A binder for small ribosomal subunit protein uS4 faces a surface of mixed chemistry. At this site, arginines and lysines surround exposed aromatic and aliphatic side chains, so charged and nonpolar groups must be accommodated close together. All structures and binding effects described here are computed, and none has been measured.

Target sequence: MRRFKKKYQKPKKPWEKARIEEEKKLMKEYGLRRKKEIWRAEAILRKYRRMARELNARMDKEKEKILIQKLIRLGILNNGATLDDVLELSVKDILNRRLQTIVYKKGLANTIKQARQLIVHGHVYIKGRKVIWPSYLVPREEEDKIEVKLKVK

Starting minibinder sequence: QDFDEDQFDELMFELQLMVDDSFFYFIAEKFNEFMEDGYFDFDDFVEELKRRFPDKFTEEVEEILDELEEAFREYIEEEEEEEEEQ

This is the structural model for those sequences.
Amino acid sequence: MRRFKKKYQKPKKPWEKARIEEEKKLMKEYGLRRKKEIWRAEAILRKYRRMARELNARMDKEKEKILIQKLIRLGILNNGATLDDVLELSVKDILNRRLQTIVYKKGLANTIKQARQLIVHGHVYIKGRKVIWPSYLVPREEEDKIEVKLKVK
Amino acid sequence: QDFDEDQFDELMFELQLMVDDSFFYFIAEKFNEFMEDGYFDFDDFVEELKRRFPDKFTEEVEEILDELEEAFREYIEEEEEEEEEQ
Repeated sequence: MRRFKKKYQKPKKPWEKARIEEEKKLMKEYGLRRKKEIWRAEAILRKYRRMARELNARMDKEKEKILIQKLIRLGILNNGATLDDVLELSVKDILNRRLQTIVYKKGLANTIKQARQLIVHGHVYIKGRKVIWPSYLVPREEEDKIEVKLKVK
Repeated sequence: QDFDEDQFDELMFELQLMVDDSFFYFIAEKFNEFMEDGYFDFDDFVEELKRRFPDKFTEEVEEILDELEEAFREYIEEEEEEEEEQ
């Protein structure tokens, strides 16, 4: 039996309201434009957690090293991290590595929204390479090589 | 007519996590060349990807590349029209 839209607006369960409010806070803090940017980061975490549990169960040390080194290189994990550390990652650990976030936190932009605008308008360069998408995950080695150029030539 | 920056952002995000670094940065470098040269032949781009990374072309990767082509379709067509008028 299908449920159709109710004529009255009633709040859903309180935990659903708290989730909606947390998502709004994340969007404001990280300058996100759509909730699916949060949901994509959550999907990545679920994938990495599943991989970590599978690798832990199989005792596959070679694939374990590849996964952990990728996450260390992206700055999501610290040197010396283990598969247990993958299981403890949060969505903020992904969002903190977005180029938008790093441009703002390094003081290259005055606001998190300005950081997004600088990126999409082609003013942000990493090692001389223009990067135009805000969700680019910045590797550790590139973190100190980000430049903002307001005019090209 | 516009390049859909939100769709591009989401597709590049998925690629960065789906493929290894060499494959990803080759794609990113080709888009940088496009942004500087103002010309992008998507068929040549895909053929070069297949040549360089033959074992990395999964159905998931091909689907993302098809979406990227669609995201650039109007922009590519607009550039061709401008060259013809000159």

Each design places one or more replacements in the running best, initially the starting minibinder, and is compared with it.

## Design 1: F24H

F24, in the binder's second helix, lies against target W133 and Y136. Variant F24H, assessed against the target, gives a predicted loss in affinity. No reliable bound structure emerges. Histidine retains a ring but is smaller and more polar, and probably covers these aromatic side chains less well.

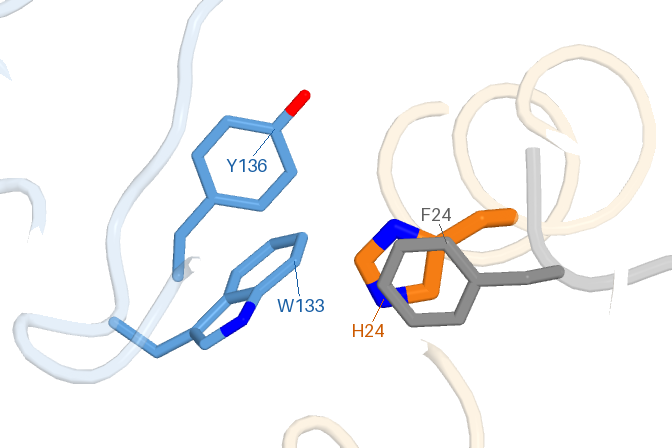
F24H beside target W133 and Y136, with the old side chain gray, the new one orange and target residues blue. Throughout, dashed lines are the polar contacts of just the one model drawn; the discussion ignores those that don't recur across predictions.

## Design 2: F8E

F8, in the binder's first helix, rests on target I132 and W133. After F8E, the predicted affinity is much lower, and the binder's placement is uncertain. Although the target is basic, this patch is nonpolar, and a carboxylate would likely lose hydration here without gaining a partner.

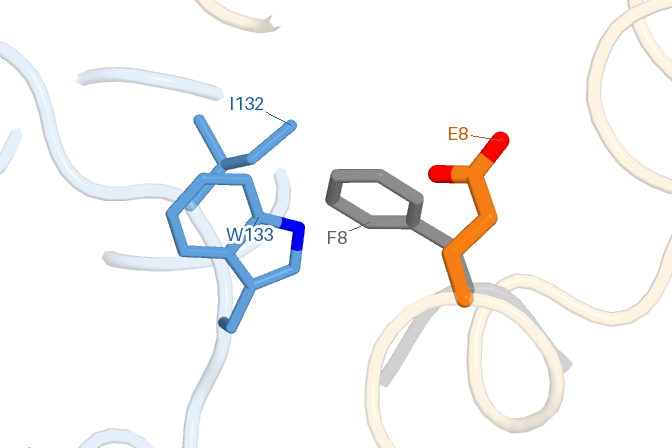
F8E with target I132 and W133.

## Design 3: M12F

Binder M12, one helical turn past F8, also contacts target W133. Variant M12F is predicted to be affinity-lowering, and its contacts cannot be assigned with confidence. Both residues are hydrophobic, so shape is the likelier cause: flexible methionine may fit around the tryptophan where a rigid ring cannot.

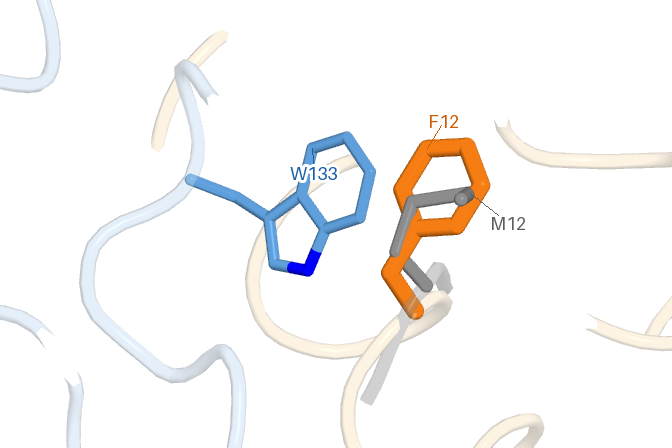
M12F next to target W133.

## Design 4: F24T

This design returns to binder F24 and its contact with target W133 and Y136. Taken on its own, F24T appears to disfavor binding in the prediction, which yields no dependable pose. Threonine is short and suits helices poorly. Together with F24H, the result suggests a need for a large nonpolar surface here.

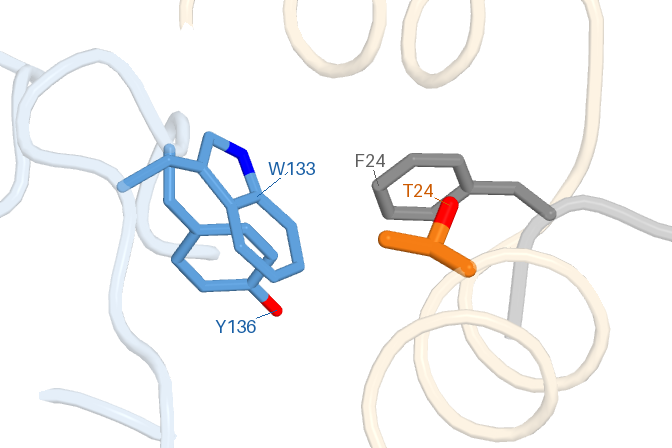
F24T with target W133 and Y136.

## Design 5: D9I and L17V

Both positions lie in the binder's first helix. D9 sits near the like charge of target E37, lies against W133, P134 and S135, and hydrogen-bonds to S135. Binder L17 contacts target I44, Y48 and L137, with a backbone hydrogen bond to K70.

Variant D9I/L17V shows a large predicted loss in affinity and no settled binding mode. Isoleucine removes the possible repulsion but cannot make side-chain hydrogen bonds, while valine shortens a nonpolar contact. This design does not separate the two effects.

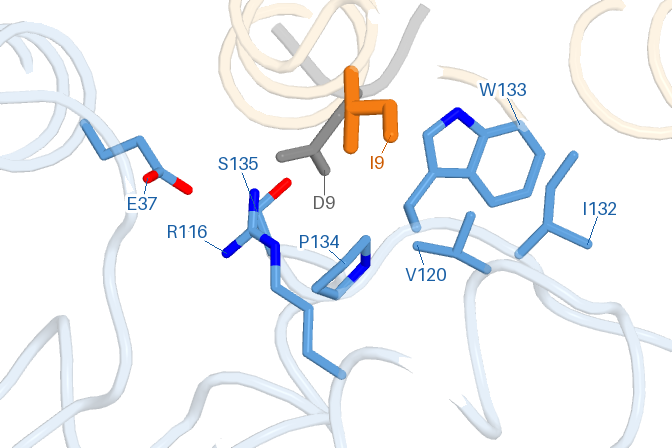
D9I with target E37, R116, V120 and I132 through S135.

## Design 6: F13W and L17A

Binder F13, midway along the first helix, sits among target R40, I44, I94, S135 and L137, and neighboring L17 shares I44 and L137. After F13W and L17A, the computed affinity is much lower, and the complex cannot be modelled confidently. Tryptophan may crowd the pocket, alanine may leave a gap, or both may contribute.

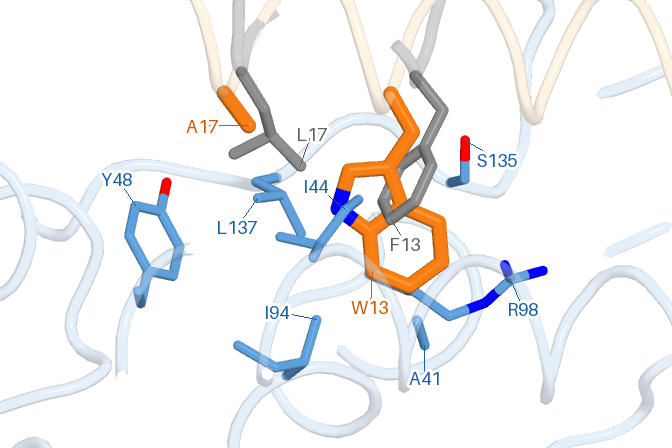
F13W and L17A with nearby target residues, including I44, Y48, I94 and L137.

## Design 7: D6K

D6, near the start of the binder's first helix, forms salt bridges with target R33, R34 and R116. Variant D6K is predicted to be affinity-lowering, with no trustworthy pose. A lysine facing this arginine cluster presumably turns attraction into repulsion.

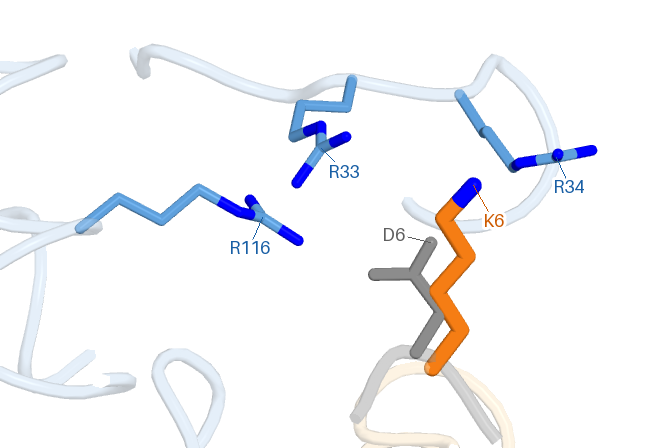
D6K with target R33, R34 and R116.

## Design 8: K56E

K56 lies in a binder loop and has no persistent contact with the target. Taken on its own, K56E appears to favor binding in the model, and it enters the running best.

E56 makes no lasting contact either, and the salt bridge from binder D6 to target R116 disappears, so contacts do not explain the gain. A more negative binder may be drawn more strongly to the basic target.

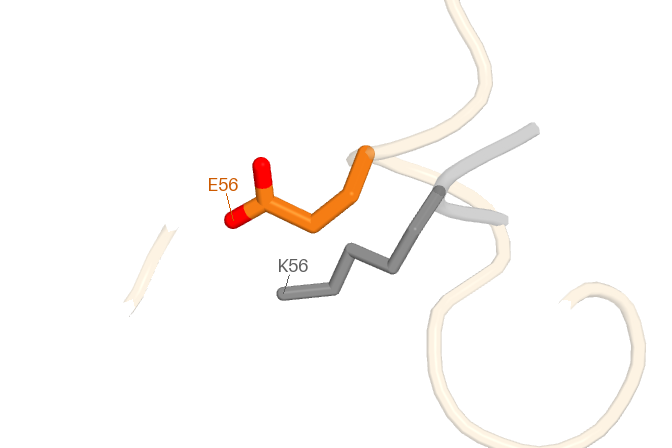
K56E, with no target residue close enough to be drawn.

## Design 9: F8K and Q16L

Binder F8 covers target I132 and W133. Binder Q16, late in the first helix, lies against target Y136 and L137 and hydrogen-bonds to the L137 backbone, while its own backbone bonds to K70.

Variant F8K/Q16L gives a large computed loss in affinity, and the binder cannot be placed reliably. Lysine, like glutamate earlier, puts charge on a nonpolar patch, and leucine lacks glutamine's hydrogen-bonding amide. Either could account for the loss.

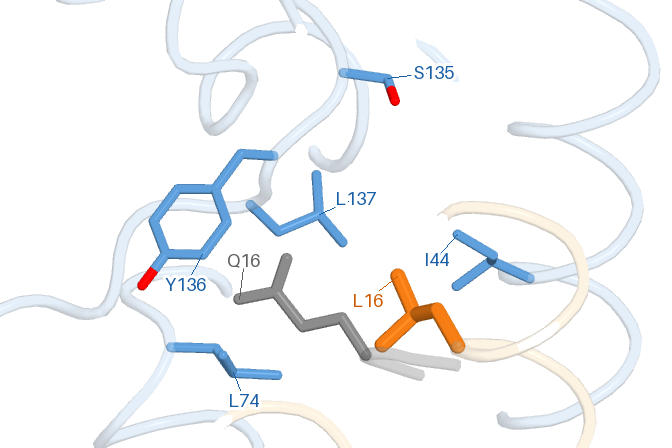
Q16L with target I44, L74, S135, Y136 and L137.

## Design 10: Y25D

Y25, in the binder's second helix, touches and hydrogen-bonds to target Y136. After Y25D, the predicted affinity is about the same, and the running best is unchanged.

D25 only grazes target R73 and R129. Elsewhere, binder F13 gains contact with target A41, and binder E36 pairs with target K130. The tyrosine seems dispensable, although these contacts or the added negative charge may offset its removal.

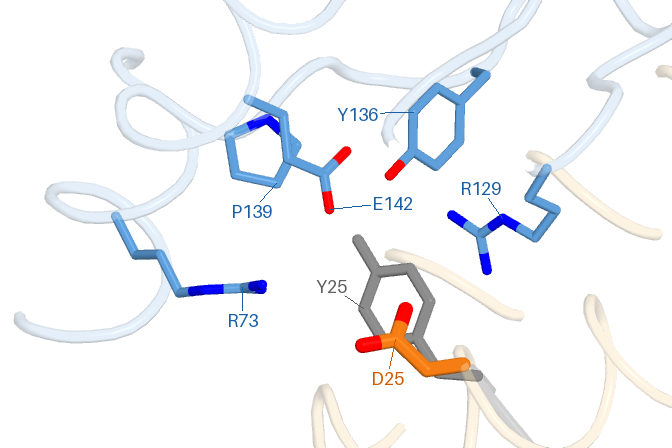
Y25D with target R73, R129, Y136, P139 and E142.

## Design 11: E5R and F24G

Binder E5, early in the first helix, touches target V120, and binder F24 covers target W133 and Y136. Variant E5R/F24G is predicted to be strongly affinity-lowering, leaving the pose undetermined. Glycine removes the ring and may loosen the helix, while arginine brings positive charge toward a basic surface. Their shares of the loss are unknown.

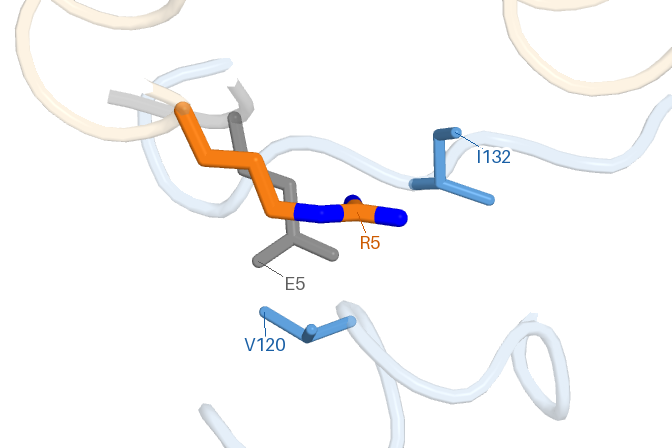
E5R with target V120 and I132.

## Design 12: F13R

Binder F13 occupies the pocket lined by target R40, I44, I94, S135 and L137. Taken on its own, F13R appears to disfavor binding strongly, and the calculation finds no convincing complex. Arginine would bury a charge in largely nonpolar surroundings beside target R40, which probably explains the size of the effect.

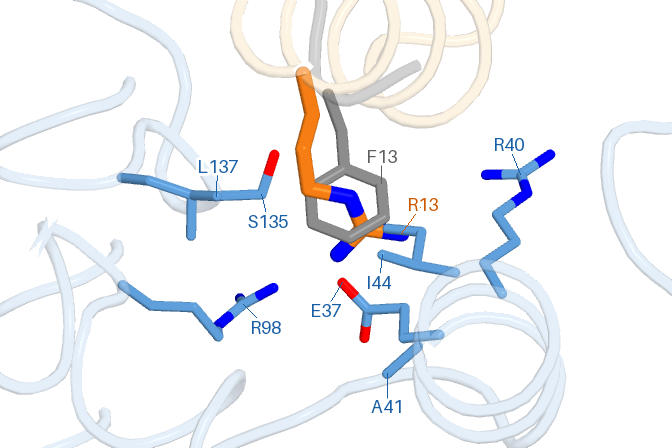
F13R with surrounding target residues, including R40, I44, S135 and L137.

## Design 13: E60K

E60, in the binder's fourth helix, makes no sustained contact with the target. Variant E60K gives a predicted loss in affinity.

K60 also lacks a stable partner. Binder D6 regains target R116, while binder F13 loses target I94, changes that offer no clear explanation. The result mirrors K56E and is consistent with a preference for net negative charge.

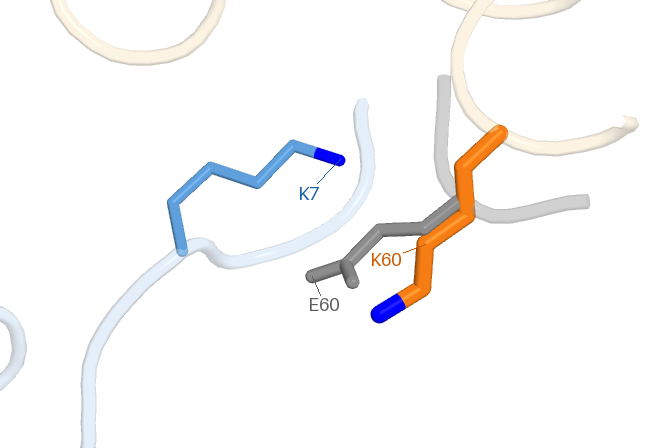
E60K with target K7.

## Design 14: E14L and D21G

In the running best, E14 in the binder's first helix lies against target K7, and D21 in the second forms a salt bridge with target R73. After E14L and D21G, the modelled affinity is lower.

L14 keeps the K7 contact, but G21 scarcely reaches R73. Binder Y25 gains a hydrogen bond to target E142. The missing salt bridge is a plausible cause, although D21G is not tested alone.

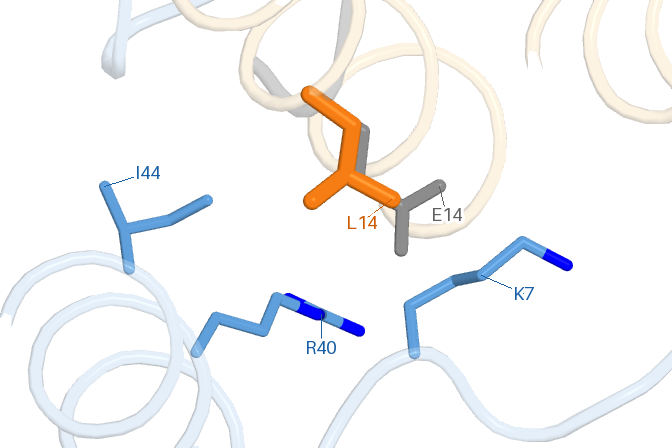
E14L with target K7, R40 and I44.

## Design 15: E14L and L17V

Binder E14 rests on target K7, while binder L17 contacts target I44, Y48 and L137 and makes a backbone hydrogen bond to Y48. Variant E14L/L17V is predicted to be affinity-enhancing, and both replacements join K56E in the running best.

L14 stays on K7, and V17 retains only I44. Elsewhere, binder D6 recovers its salt bridge with target R116, and binder N32 and M35 settle against target R129 and K130, respectively. The smaller valine may let the binder seat differently, but neither replacement can be credited alone. Both previously appeared in unfavorable pairs, which casts suspicion on their partners there, D21G and D9I.

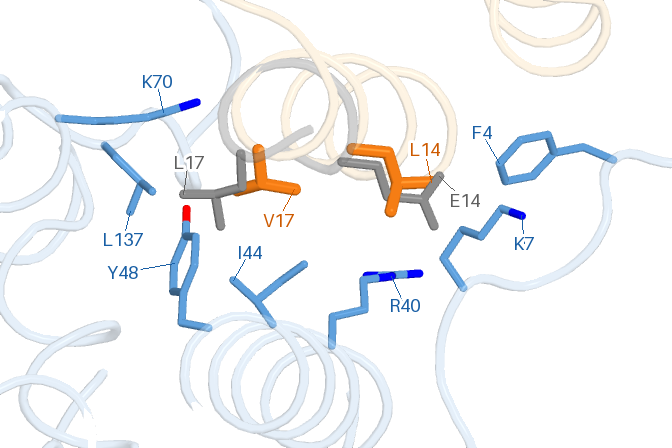
L17V and E14L with nearby target residues, including K7, I44, Y48 and L137.

## Design 16: Q16L and E79L

Binder Q16 contacts target Y136 and L137, with hydrogen bonds to K70 and the L137 backbone. E79, in the binder's fourth helix, only brushes target K151. Taken together, Q16L and E79L appear to disfavor binding strongly in the prediction.

The binder shifts. L16 lies against target I44 and L137 with a backbone hydrogen bond to K47, and L79 grazes target K130. Binder F13 gains target K7, Y8 and A43, but binder D6 loses target R33 and R116, and binder D9 leaves target W133. Both designs containing Q16L fare much worse, suggesting that the amide helps hold the helix in register, though neither isolates it.

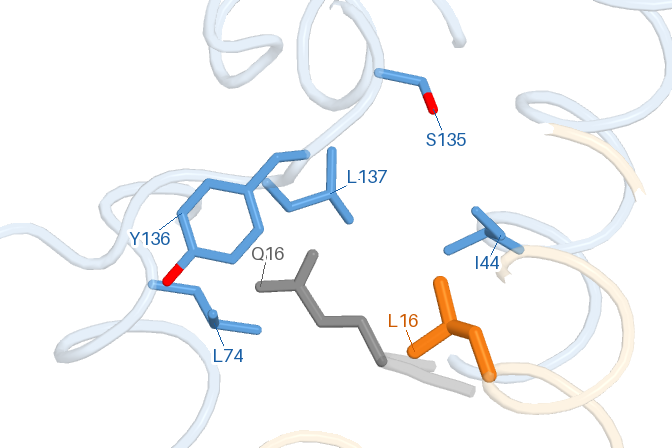
Q16L with target I44, L74, S135, Y136 and L137.

## Design 17: A28M

A28, one turn past F24 in the binder's second helix, makes only slight contact with target R129. Variant A28M gives a predicted gain in affinity and is carried forward.

M28 reaches target W133 and Y136. Binder D9 gains a salt bridge with target R40, while binder Y25 no longer lies against Y136. The long, flexible side chain probably covers aromatic surface that alanine cannot reach.

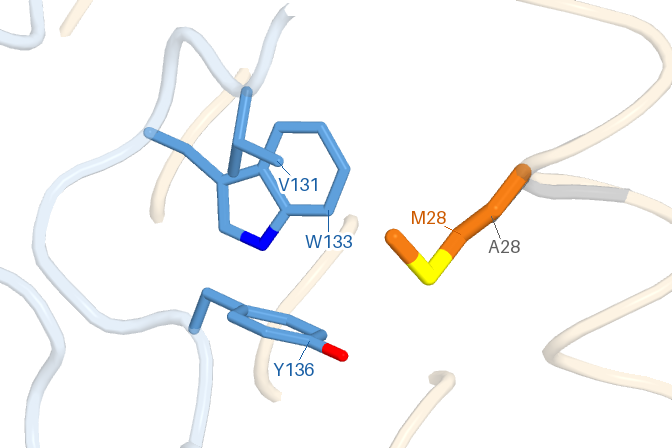
A28M with target V131, W133 and Y136.

## The resulting minibinder

The best design overall carries E14L, L17V, A28M and K56E. Its predicted binding is far better than that of the starting design, and its interface is modelled with confidence.

Final sequence: QDFDEDQFDELMFLLQVMVDDSFFYFIMEKFNEFMEDGYFDFDDFVEELKRRFPDEFTEEVEEILDELEEAFREYIEEEEEEEEEQ

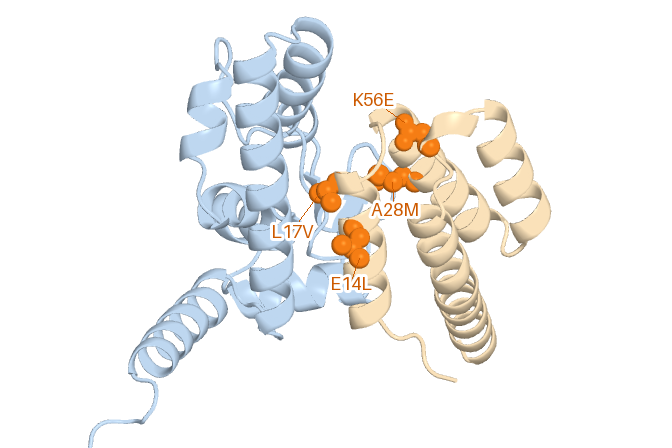
The final complex, with the target pale blue, the binder pale orange and side chains that differ from the start as orange spheres.

## What the predictions favor

The predictions favor nonpolar coverage of the target loop bearing I132, W133 and Y136, supplied by binder F8, M12, F24 and M28. Phenylalanine suits positions 8 and 24, and flexible methionine suits 12 and 28. Binder F13 fills the adjacent pocket by target I44 and L137. Valine is accommodated at binder position 17 when paired with L14, and position 25 tolerates loss of its ring.

Around this core, the models favor an acid at binder position 6, facing target R33 and R116. Evidence from paired replacements also supports keeping binder D9 for target S135, Q16 for the L137 backbone and D21 for R73. Negative charge appears helpful even at binder positions 56 and 60, which lack direct partners.

The changes to avoid, by these predictions, are charge at binder positions 8 and 13, smaller or more polar side chains at 24, phenylalanine at 12, and lysine in place of the acids at 6 and 60.